The target was a polymerase beta nucleotidyltransferase domain-containing protein from Brachyspira.

Target sequence: MLDEKIKEGIKNICSSYENIEHVILFGSRAMDREKYNSDIDLAVIGKFDLLFCERLKEELSELPTLLKFDVISYNDIENQELINDIKNHGKIIYKK

Starting nanobody, numbered sequentially along the chain: QLQLQESGPGLVKPSETLSLTCTVSGGSNSDSIYFWSWIRQPPGKGLEWIGHILSSYVTQYNPSLKNRVTISVDTSKNQFSLKLSSVTAADTAVYYCARGGILYEEYDSRGQGTLVTVSS

The predicted pose of the binder on its target:
Amino acid sequence: MLDEKIKEGIKNICSSYENIEHVILFGSRAMDREKYNSDIDLAVIGKFDLLFCERLKEELSELPTLLKFDVISYNDIENQELINDIKNHGKIIYKK
Amino acid sequence: QLQLQESGPGLVKPSETLSLTCTVSGGSNSDSIYFWSWIRQPPGKGLEWIGHILSSYVTQYNPSLKNRVTISVDTSKNQFSLKLSSVTAADTAVYYCARGGILYEEYDSRGQGTLVTVSS
Repeated sequence: MLDEKIKEGIKNICSSYENIEHVILFGSRAMDREKYNSDIDLAVIGKFDLLFCERLKEELSELPTLLKFDVISYNDIENQELINDIKNHGKIIYKK
Repeated sequence: QLQLQESGPGLVKPSETLSLTCTVSGGSNSDSIYFWSWIRQPPGKGLEWIGHILSSYVTQYNPSLKNRVTISVDTSKNQFSLKLSSVTAADTAVYYCARGGILYEEYDSRGQGTLVTVSS
């Protein structure tokens, strides 16, 4: 799972964007199977241009953590297993 | 208080288009915080997510169905719909509409379901 200070940082950054509807944590941290250095995997829901997820990832990288962020657009996912993983195990981090 | 009701033909011929409507009462389908979903259960099998729509922004479909499925919303009628083209016997199922979020645990309303049979 995530440290509360990191979670609050994510919420603060995402709340500055009108086009973000939801942010969902997925992957090992959402399943409580993470190692201490596991990435922070976020799926964002909303209407985004091609480069939005990379820009958001760069902004998130400025948070006070050594952990890496992976940011994907939920609406662009083509892998059914990933969709199912998010639907079954995802954790809501932010709602607009 | 919110109620969802599926409607549409119960019998569809192979190769034709299955078309269902979900009528929403006791609430609005224009609220941007909810996902409006179609799911189905083939006989003797588990639930299969077909797709959903978030307000007017985003549709997402089960990748195994996405080339045959369209989900749309009509806010003036408080309805959303499913069209599934080129049906086969494998598409015979009980079809449900539902409201909630992205996560299955967030579903807070589901219709009674409607059986659609594809006659082969």

All structures, and all judgments of whether an edit strengthened or weakened binding, were computed rather than measured.

## Design 1

Predicted binding by the Val58→Gln/Glu106→Ala variant trailed that of the starting nanobody, which remained the running best. In CDR3, Glu106 had rested against target Ile92 and formed a salt bridge with target Lys95, while Val58 in CDR2 only grazed target Asn75. The variant could not be placed reliably on the target. Removing the salt bridge may have contributed, but the edits were not separated.

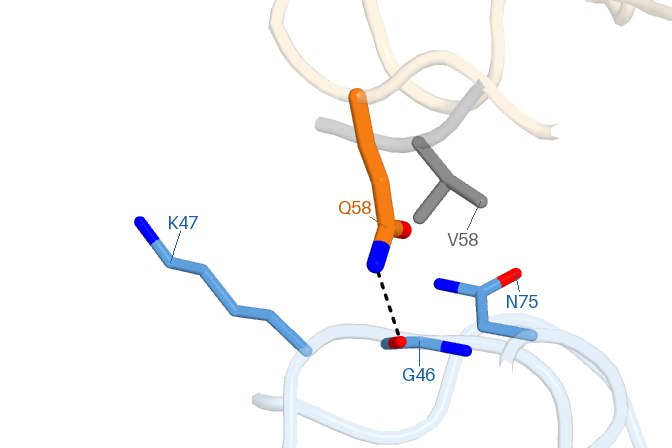
Val58→Gln beside target Gly46, Lys47 and Asn75, with the old side chain in gray, the new in orange and target residues in blue. Here and below, any dashes link polar atoms that lie close in one sampled model; only those that persist from model to model count as bonds in the text.

## Design 2

For Ile33→Asp, the prediction was greatly improved binding. Ile33 in CDR1 had made no consistent contact, whereas the aspartate formed a salt bridge with target Lys95. The nanobody shifted, gaining hydrogen bonds from its Ser32 backbone to target His22 and from Ser55 to target Glu21, and bringing Phe35 against target Tyr74. Framework Trp49 left target Ile83 and Lys87. The new charge pair probably helped anchor this arrangement, and the edit was carried forward.

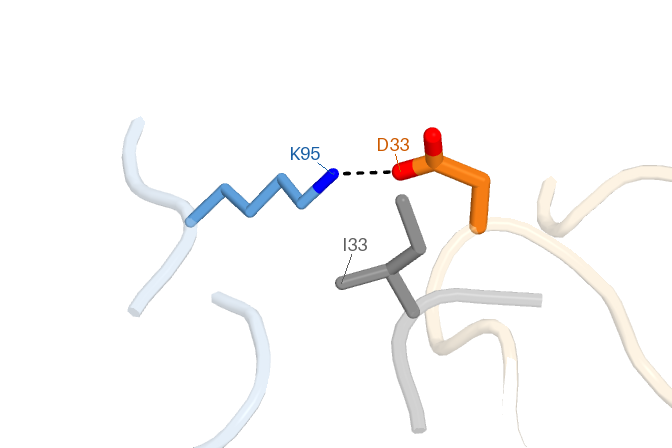
Ile33→Asp with target Lys95.

## Design 3

Modeled next was Ile102→Ser, which appeared to impair binding severely. Ile102 in CDR3 had lain against target His22 and Ile92; with serine, no dependable binding orientation emerged. A small polar side chain presumably could not cover this largely nonpolar surface, and isoleucine was retained.

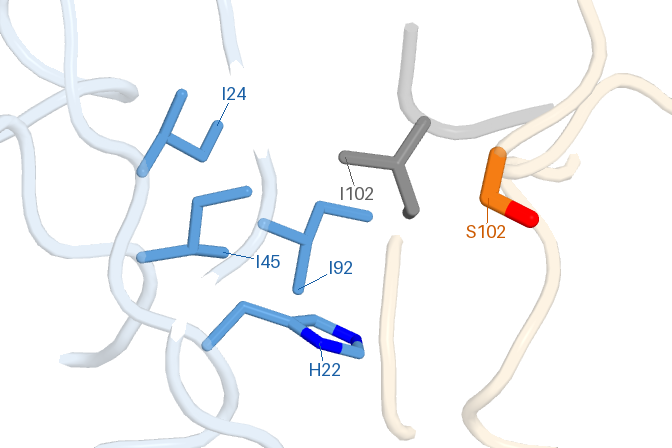
Ile102→Ser, laid onto the earlier design's pose, with target His22, Ile24, Ile45 and Ile92.

## Design 4

Computed binding by the Asp33→Leu/Gln60→Asn variant fell far below that of the running best. Leucine gave up the salt bridge to target Lys95. In CDR2, Asn60 still touched target Tyr74 and Asn75 but lacked glutamine's hydrogen bonds to the backbone of target Tyr74 and Ile77, plausibly because it was a methylene shorter. Either loss could have mattered, and neither edit was kept.

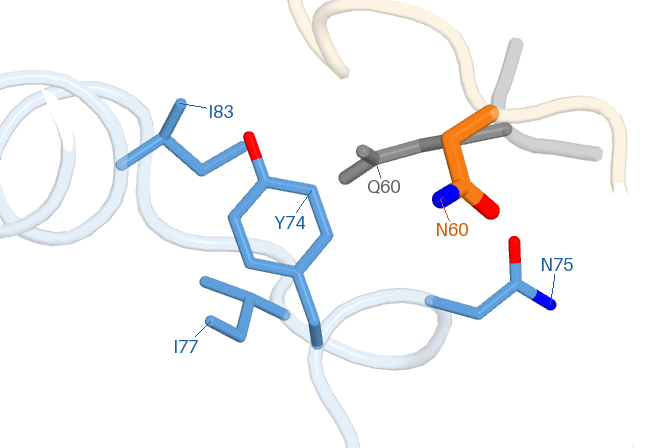
Gln60→Asn with target Tyr74, Asn75, Ile77 and Ile83.

## Design 5

The computed verdict on Val58→Tyr/Glu105→Gln was much poorer binding, and both edits were discarded. Val58 had sat against target Gly46 and Asn75. Tyrosine reached target Glu21, Gly46 and Lys47 and hydrogen-bonded to the glutamate, while the binder's Tyr57 lost its own bond to it, suggesting competition between the neighbors. Position 105 in CDR3 stayed at the fringe of the interface.

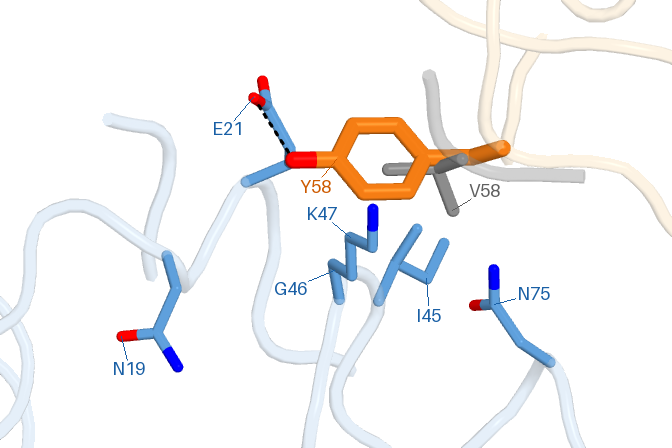
Val58→Tyr with target Glu21, Gly46, Lys47 and Asn75.

## Design 6

When Asp33→Tyr/Tyr57→Gly was modeled, it appeared to impair binding, so the running best stood. Tyr33 touched and hydrogen-bonded to target Lys95 but offered no complementary charge. Glycine removed the CDR2 side chain that had lain against target Glu21 and Lys47 and hydrogen-bonded to the former. The nanobody also shifted, drawing its Phe35 from target Tyr74 toward His22 and Ile45. Either edit could have been responsible.

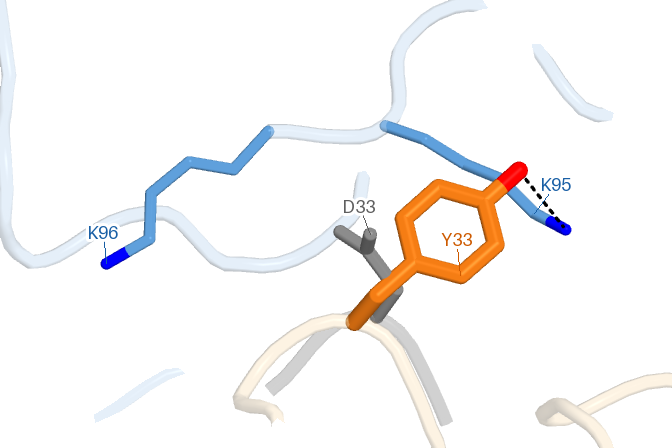
Asp33→Tyr with target Lys95 and Lys96, the old binder laid onto the new pose.

## Design 7

Predicted binding by the Val58→Gln/Gln60→Val variant lagged behind that of the running best. Gln58 met target Lys47 instead of Gly46 and Asn75. Val60 stayed against target Tyr74 and Asn75, but its hydrocarbon side chain could not hydrogen-bond to the target backbone. The binder moved, and its Asp33 lost the salt bridge to target Lys95, so the cost may have extended beyond CDR2. Both edits were dropped.

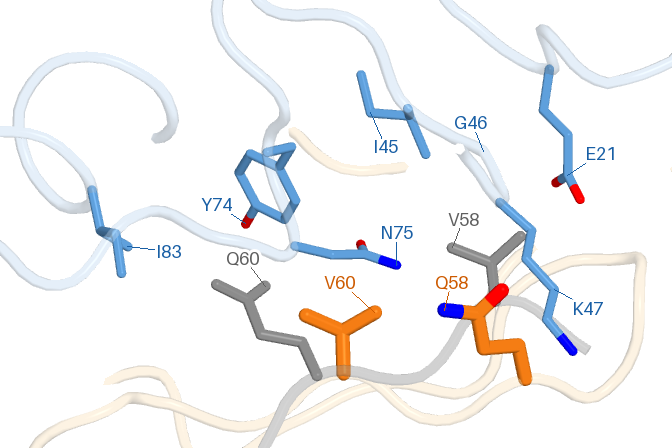
Val58→Gln/Gln60→Val with target Gly46, Lys47, Tyr74 and Asn75.

## Design 8

For Thr59→Ser/Leu103→Tyr, the prediction was far weaker binding, and neither edit was adopted. Thr59 in CDR2 had merely brushed target Asn75, whereas Leu103 in CDR3 had nestled among target Ile24, Lys91 and Ile92. The variant's placement was too uncertain to assign contacts. A bulkier, more polar ring may have fitted the leucine's site poorly, although that edit was not tested alone.

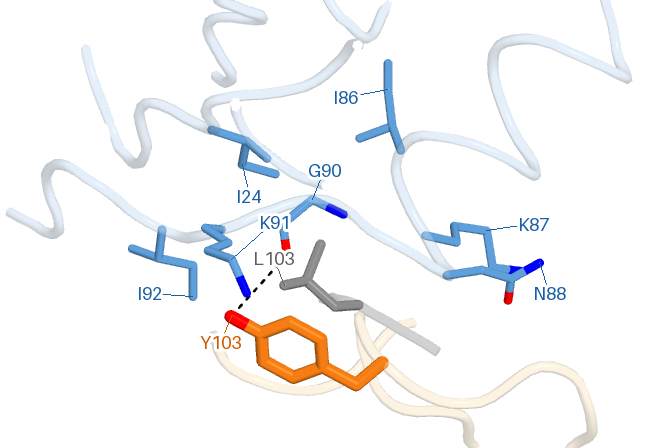
Leu103→Tyr with target Ile24, Gly90, Lys91 and Ile92.

## Design 9

The model of Asp33→Glu/Tyr57→Gly pointed to impaired binding, leaving the running best unchanged. Although Glu33 preserved the negative charge, it did not sustain the salt bridge to target Lys95, and Gly57 lost the contacts with target Glu21 and Lys47. The binder shifted, returning its Trp49 to target Ile83 and Lys87. The salt bridge may have broken because of glutamate's extra length or because removing the tyrosine let the binder move.

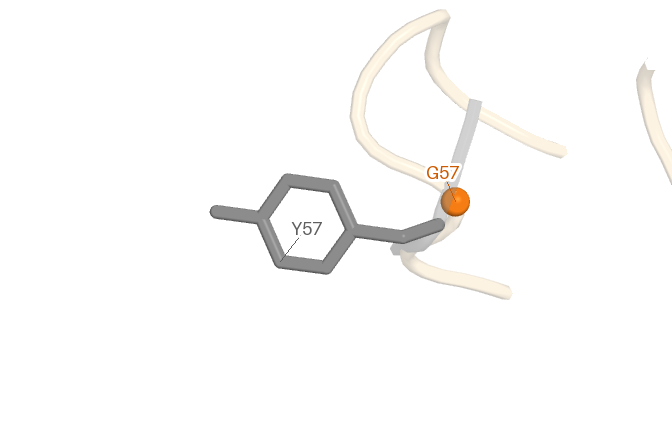
Tyr57→Gly, the old binder laid onto the new pose, with no target residue near enough to be drawn.

## Design 10

Predicted binding by the Asn29→Ile/Glu105→Val variant surpassed that of the running best, and both edits were carried forward. Position 29 in CDR1 made no lasting contact before or after. Glu105 had only skimmed target Asn84 and Lys87, whereas valine settled against that lysine, and the binder's Leu103 gained contact with target Ile86. Lysine's hydrocarbon stem can accommodate a nonpolar neighbor, which may explain the gain, though an indirect effect of Ile29 remained possible.

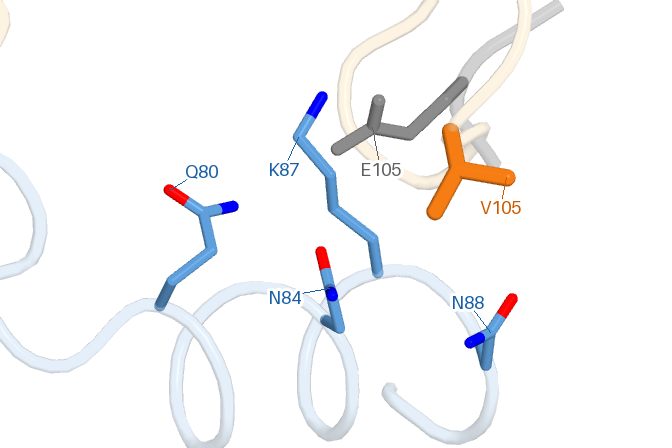
Glu105→Val with target Gln80, Asn84, Lys87 and Asn88.

## Design 11

The computed result for Val58→Gly/Ile102→Leu was much poorer binding, and the pair was set aside. Glycine left target Gly46 and scarcely reached Asn75. Leu102 kept contact with target His22 but exchanged Ile92 for Ile45. Hydrogen bonds from the binder's Ser32 backbone to target His22 and from Ser55 to target Glu21 also disappeared. Lost bulk at position 58, altered branching at 102, or both may have disturbed the fit.

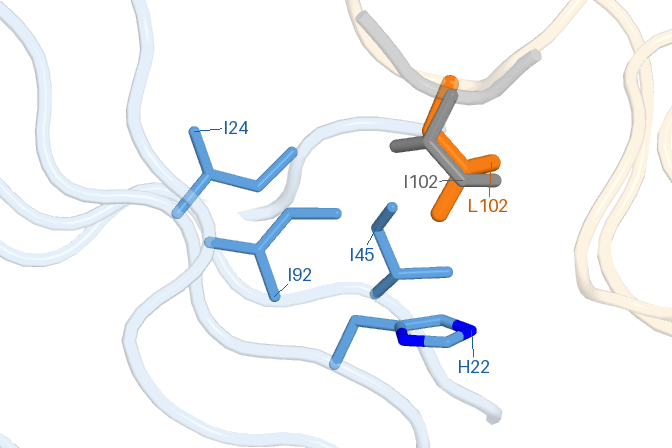
Ile102→Leu with target His22, Ile24, Ile45 and Ile92.

## Design 12

Modeled alone, Phe35→Gln appeared to weaken binding sharply and was not retained. The CDR1 ring had rested against target Tyr74; glutamine instead hydrogen-bonded to target Lys87, and the binder's Leu54 parted from target Glu21. The new polar contact was apparently a poor substitute for aromatic packing.

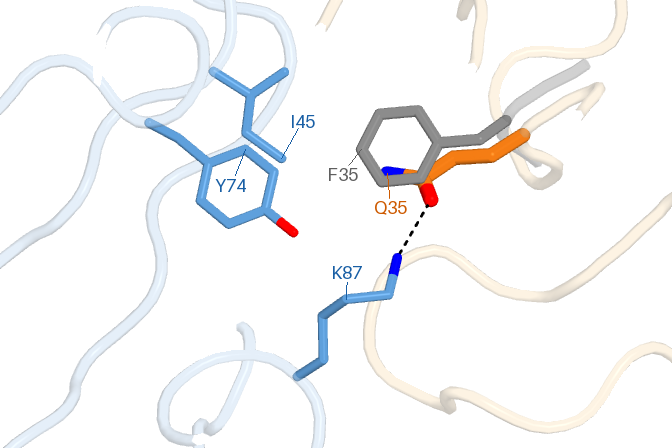
Phe35→Gln with target Ile45, Tyr74 and Lys87.

## Design 13

Computed binding by the Val58→Gln variant trailed that of the running best by a wide margin. Valine had fitted against target Gly46 and Asn75, but the variant yielded no trustworthy arrangement of the complex. With the edit now isolated, the result suggested that this site preferred a compact nonpolar side chain, and valine stayed.

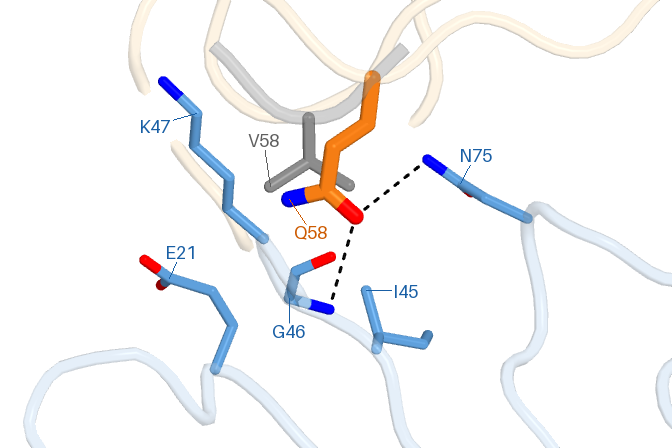
Val58→Gln with target Glu21, Ile45, Gly46, Lys47 and Asn75.

## Design 14

For Tyr57→Asn, the prediction was a large loss of binding, so tyrosine was kept. Its hydrogen bond to target Glu21 and packing against Glu21 and Lys47 gave way to a glancing contact with the lysine. The binder's Leu54 and Ser55 also lost hold of target Glu21, suggesting that the tyrosine supported the surrounding CDR2 contacts. New contacts between binder Tyr104 and target Lys87 did not compensate.

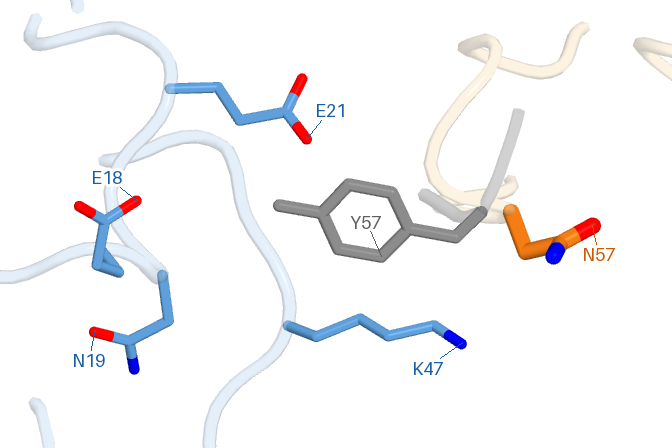
Tyr57→Asn with target Glu18, Asn19, Glu21 and Lys47.

## Design 15

The edits modeled here were Tyr104→Gly/Val105→Thr, which appeared to enhance binding and entered the running best. Tyr104 had hydrogen-bonded to target Lys87 through its main chain; glycine preserved this interaction and added a backbone-to-backbone bond with the same residue. Thr105 touched target Lys87 and Asn88 only lightly, and the binder's Leu103 left target Ile86. Glycine's flexibility may have eased the approach of CDR3, but neither edit could be credited alone.

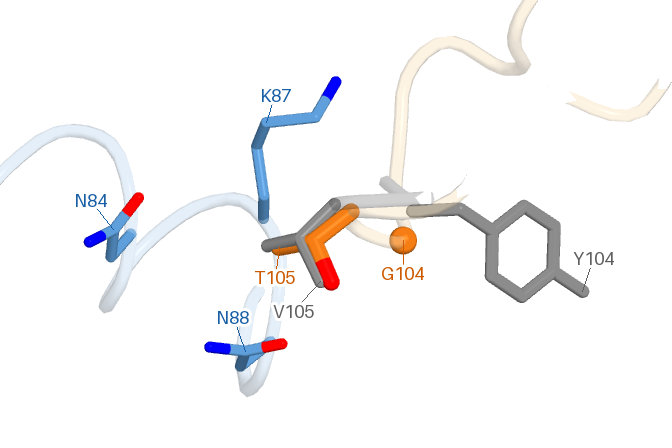
Tyr104→Gly/Val105→Thr with target Asn84, Lys87 and Asn88.

## Design 16

Predicted binding by the Ser32→Asp/Phe35→Leu variant fell far short of that of the running best. Asp32 kept the backbone hydrogen bond to target His22 and gained a salt bridge with target Lys95, but brought its negative charge near target Glu21. Leu35 lost the contact with target Tyr74 and only grazed Lys87. Repulsion and lost aromatic packing were both plausible causes, and neither edit was kept.

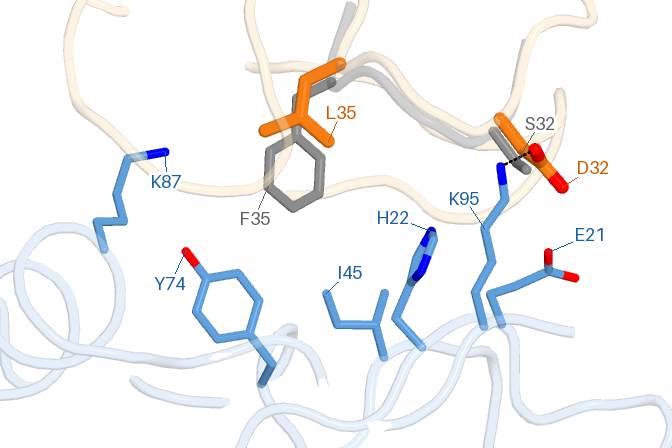
Ser32→Asp/Phe35→Leu with target Glu21, His22, Tyr74, Lys87 and Lys95.

## Design 17

The computed verdict on Asp33→Leu/Gly101→Ser was far poorer binding, and both edits were rejected. Leu33 lay against target Lys95 without pairing with its charge, while Ser101 in CDR3 preserved the backbone hydrogen bond to target Lys87. The binder's Gln60 switched its hydrogen bonding from the backbone of target Tyr74 and Ile77 to that of Asn75. The missing salt bridge was a likely cause, though serine may also have constrained the loop.

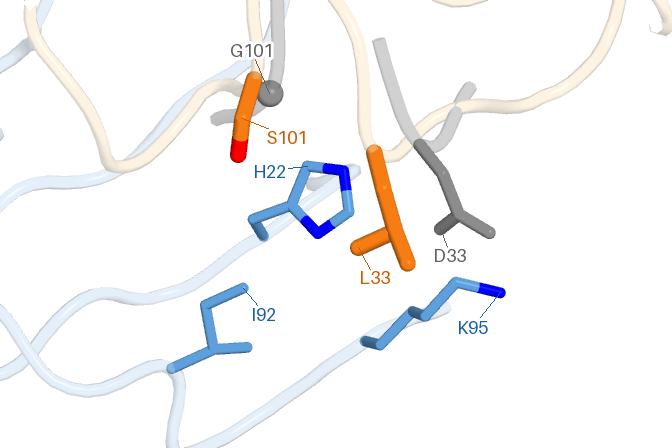
Asp33→Leu/Gly101→Ser with target His22, Ile92 and Lys95.

## Overall result and target preferences

Design 15 was the best overall. It carried Asn29→Ile/Ile33→Asp/Tyr104→Gly/Glu105→Thr and was predicted to bind far better than the starting nanobody, with a confidently modeled interface.

Final sequence: QLQLQESGPGLVKPSETLSLTCTVSGGSISDSDYFWSWIRQPPGKGLEWIGHILSSYVTQYNPSLKNRVTISVDTSKNQFSLKLSSVTAADTAVYYCARGGILGTEYDSRGQGTLVTVSS

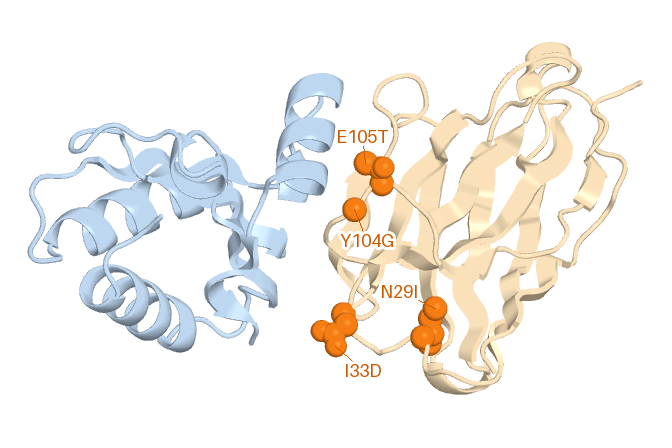
The whole final complex, with the target in pale blue, the binder in pale orange and side chains that differ from the start as orange spheres.

In CDR1, the predictions favored aspartate at position 33, paired with target Lys95, and an aromatic phenylalanine at 35, against target Tyr74. In CDR2, they favored tyrosine at 57 for target Glu21 and Lys47, a compact valine at 58 for target Gly46 and Asn75, and glutamine at 60, long enough to hydrogen-bond to the target backbone. In CDR3, they favored the aliphatic Ile102 and Leu103 around target Ile92, with the loop's main chain bonded to target Lys87, possibly helped by Gly104. Support for binder positions 60, 103 and 104 came only from paired edits, and the salt bridge from framework Lys66 to target Glu78 went untested.

The predictions disfavored replacing the binder's Phe35, Tyr57, Val58 or Ile102 with the polar side chains tried. Paired edits also argued against replacing its Asp33, enlarging its Leu103 or placing negative charge beside target Glu21. A new hydrogen bond or salt bridge did not ensure better predicted binding when established contacts were lost in exchange.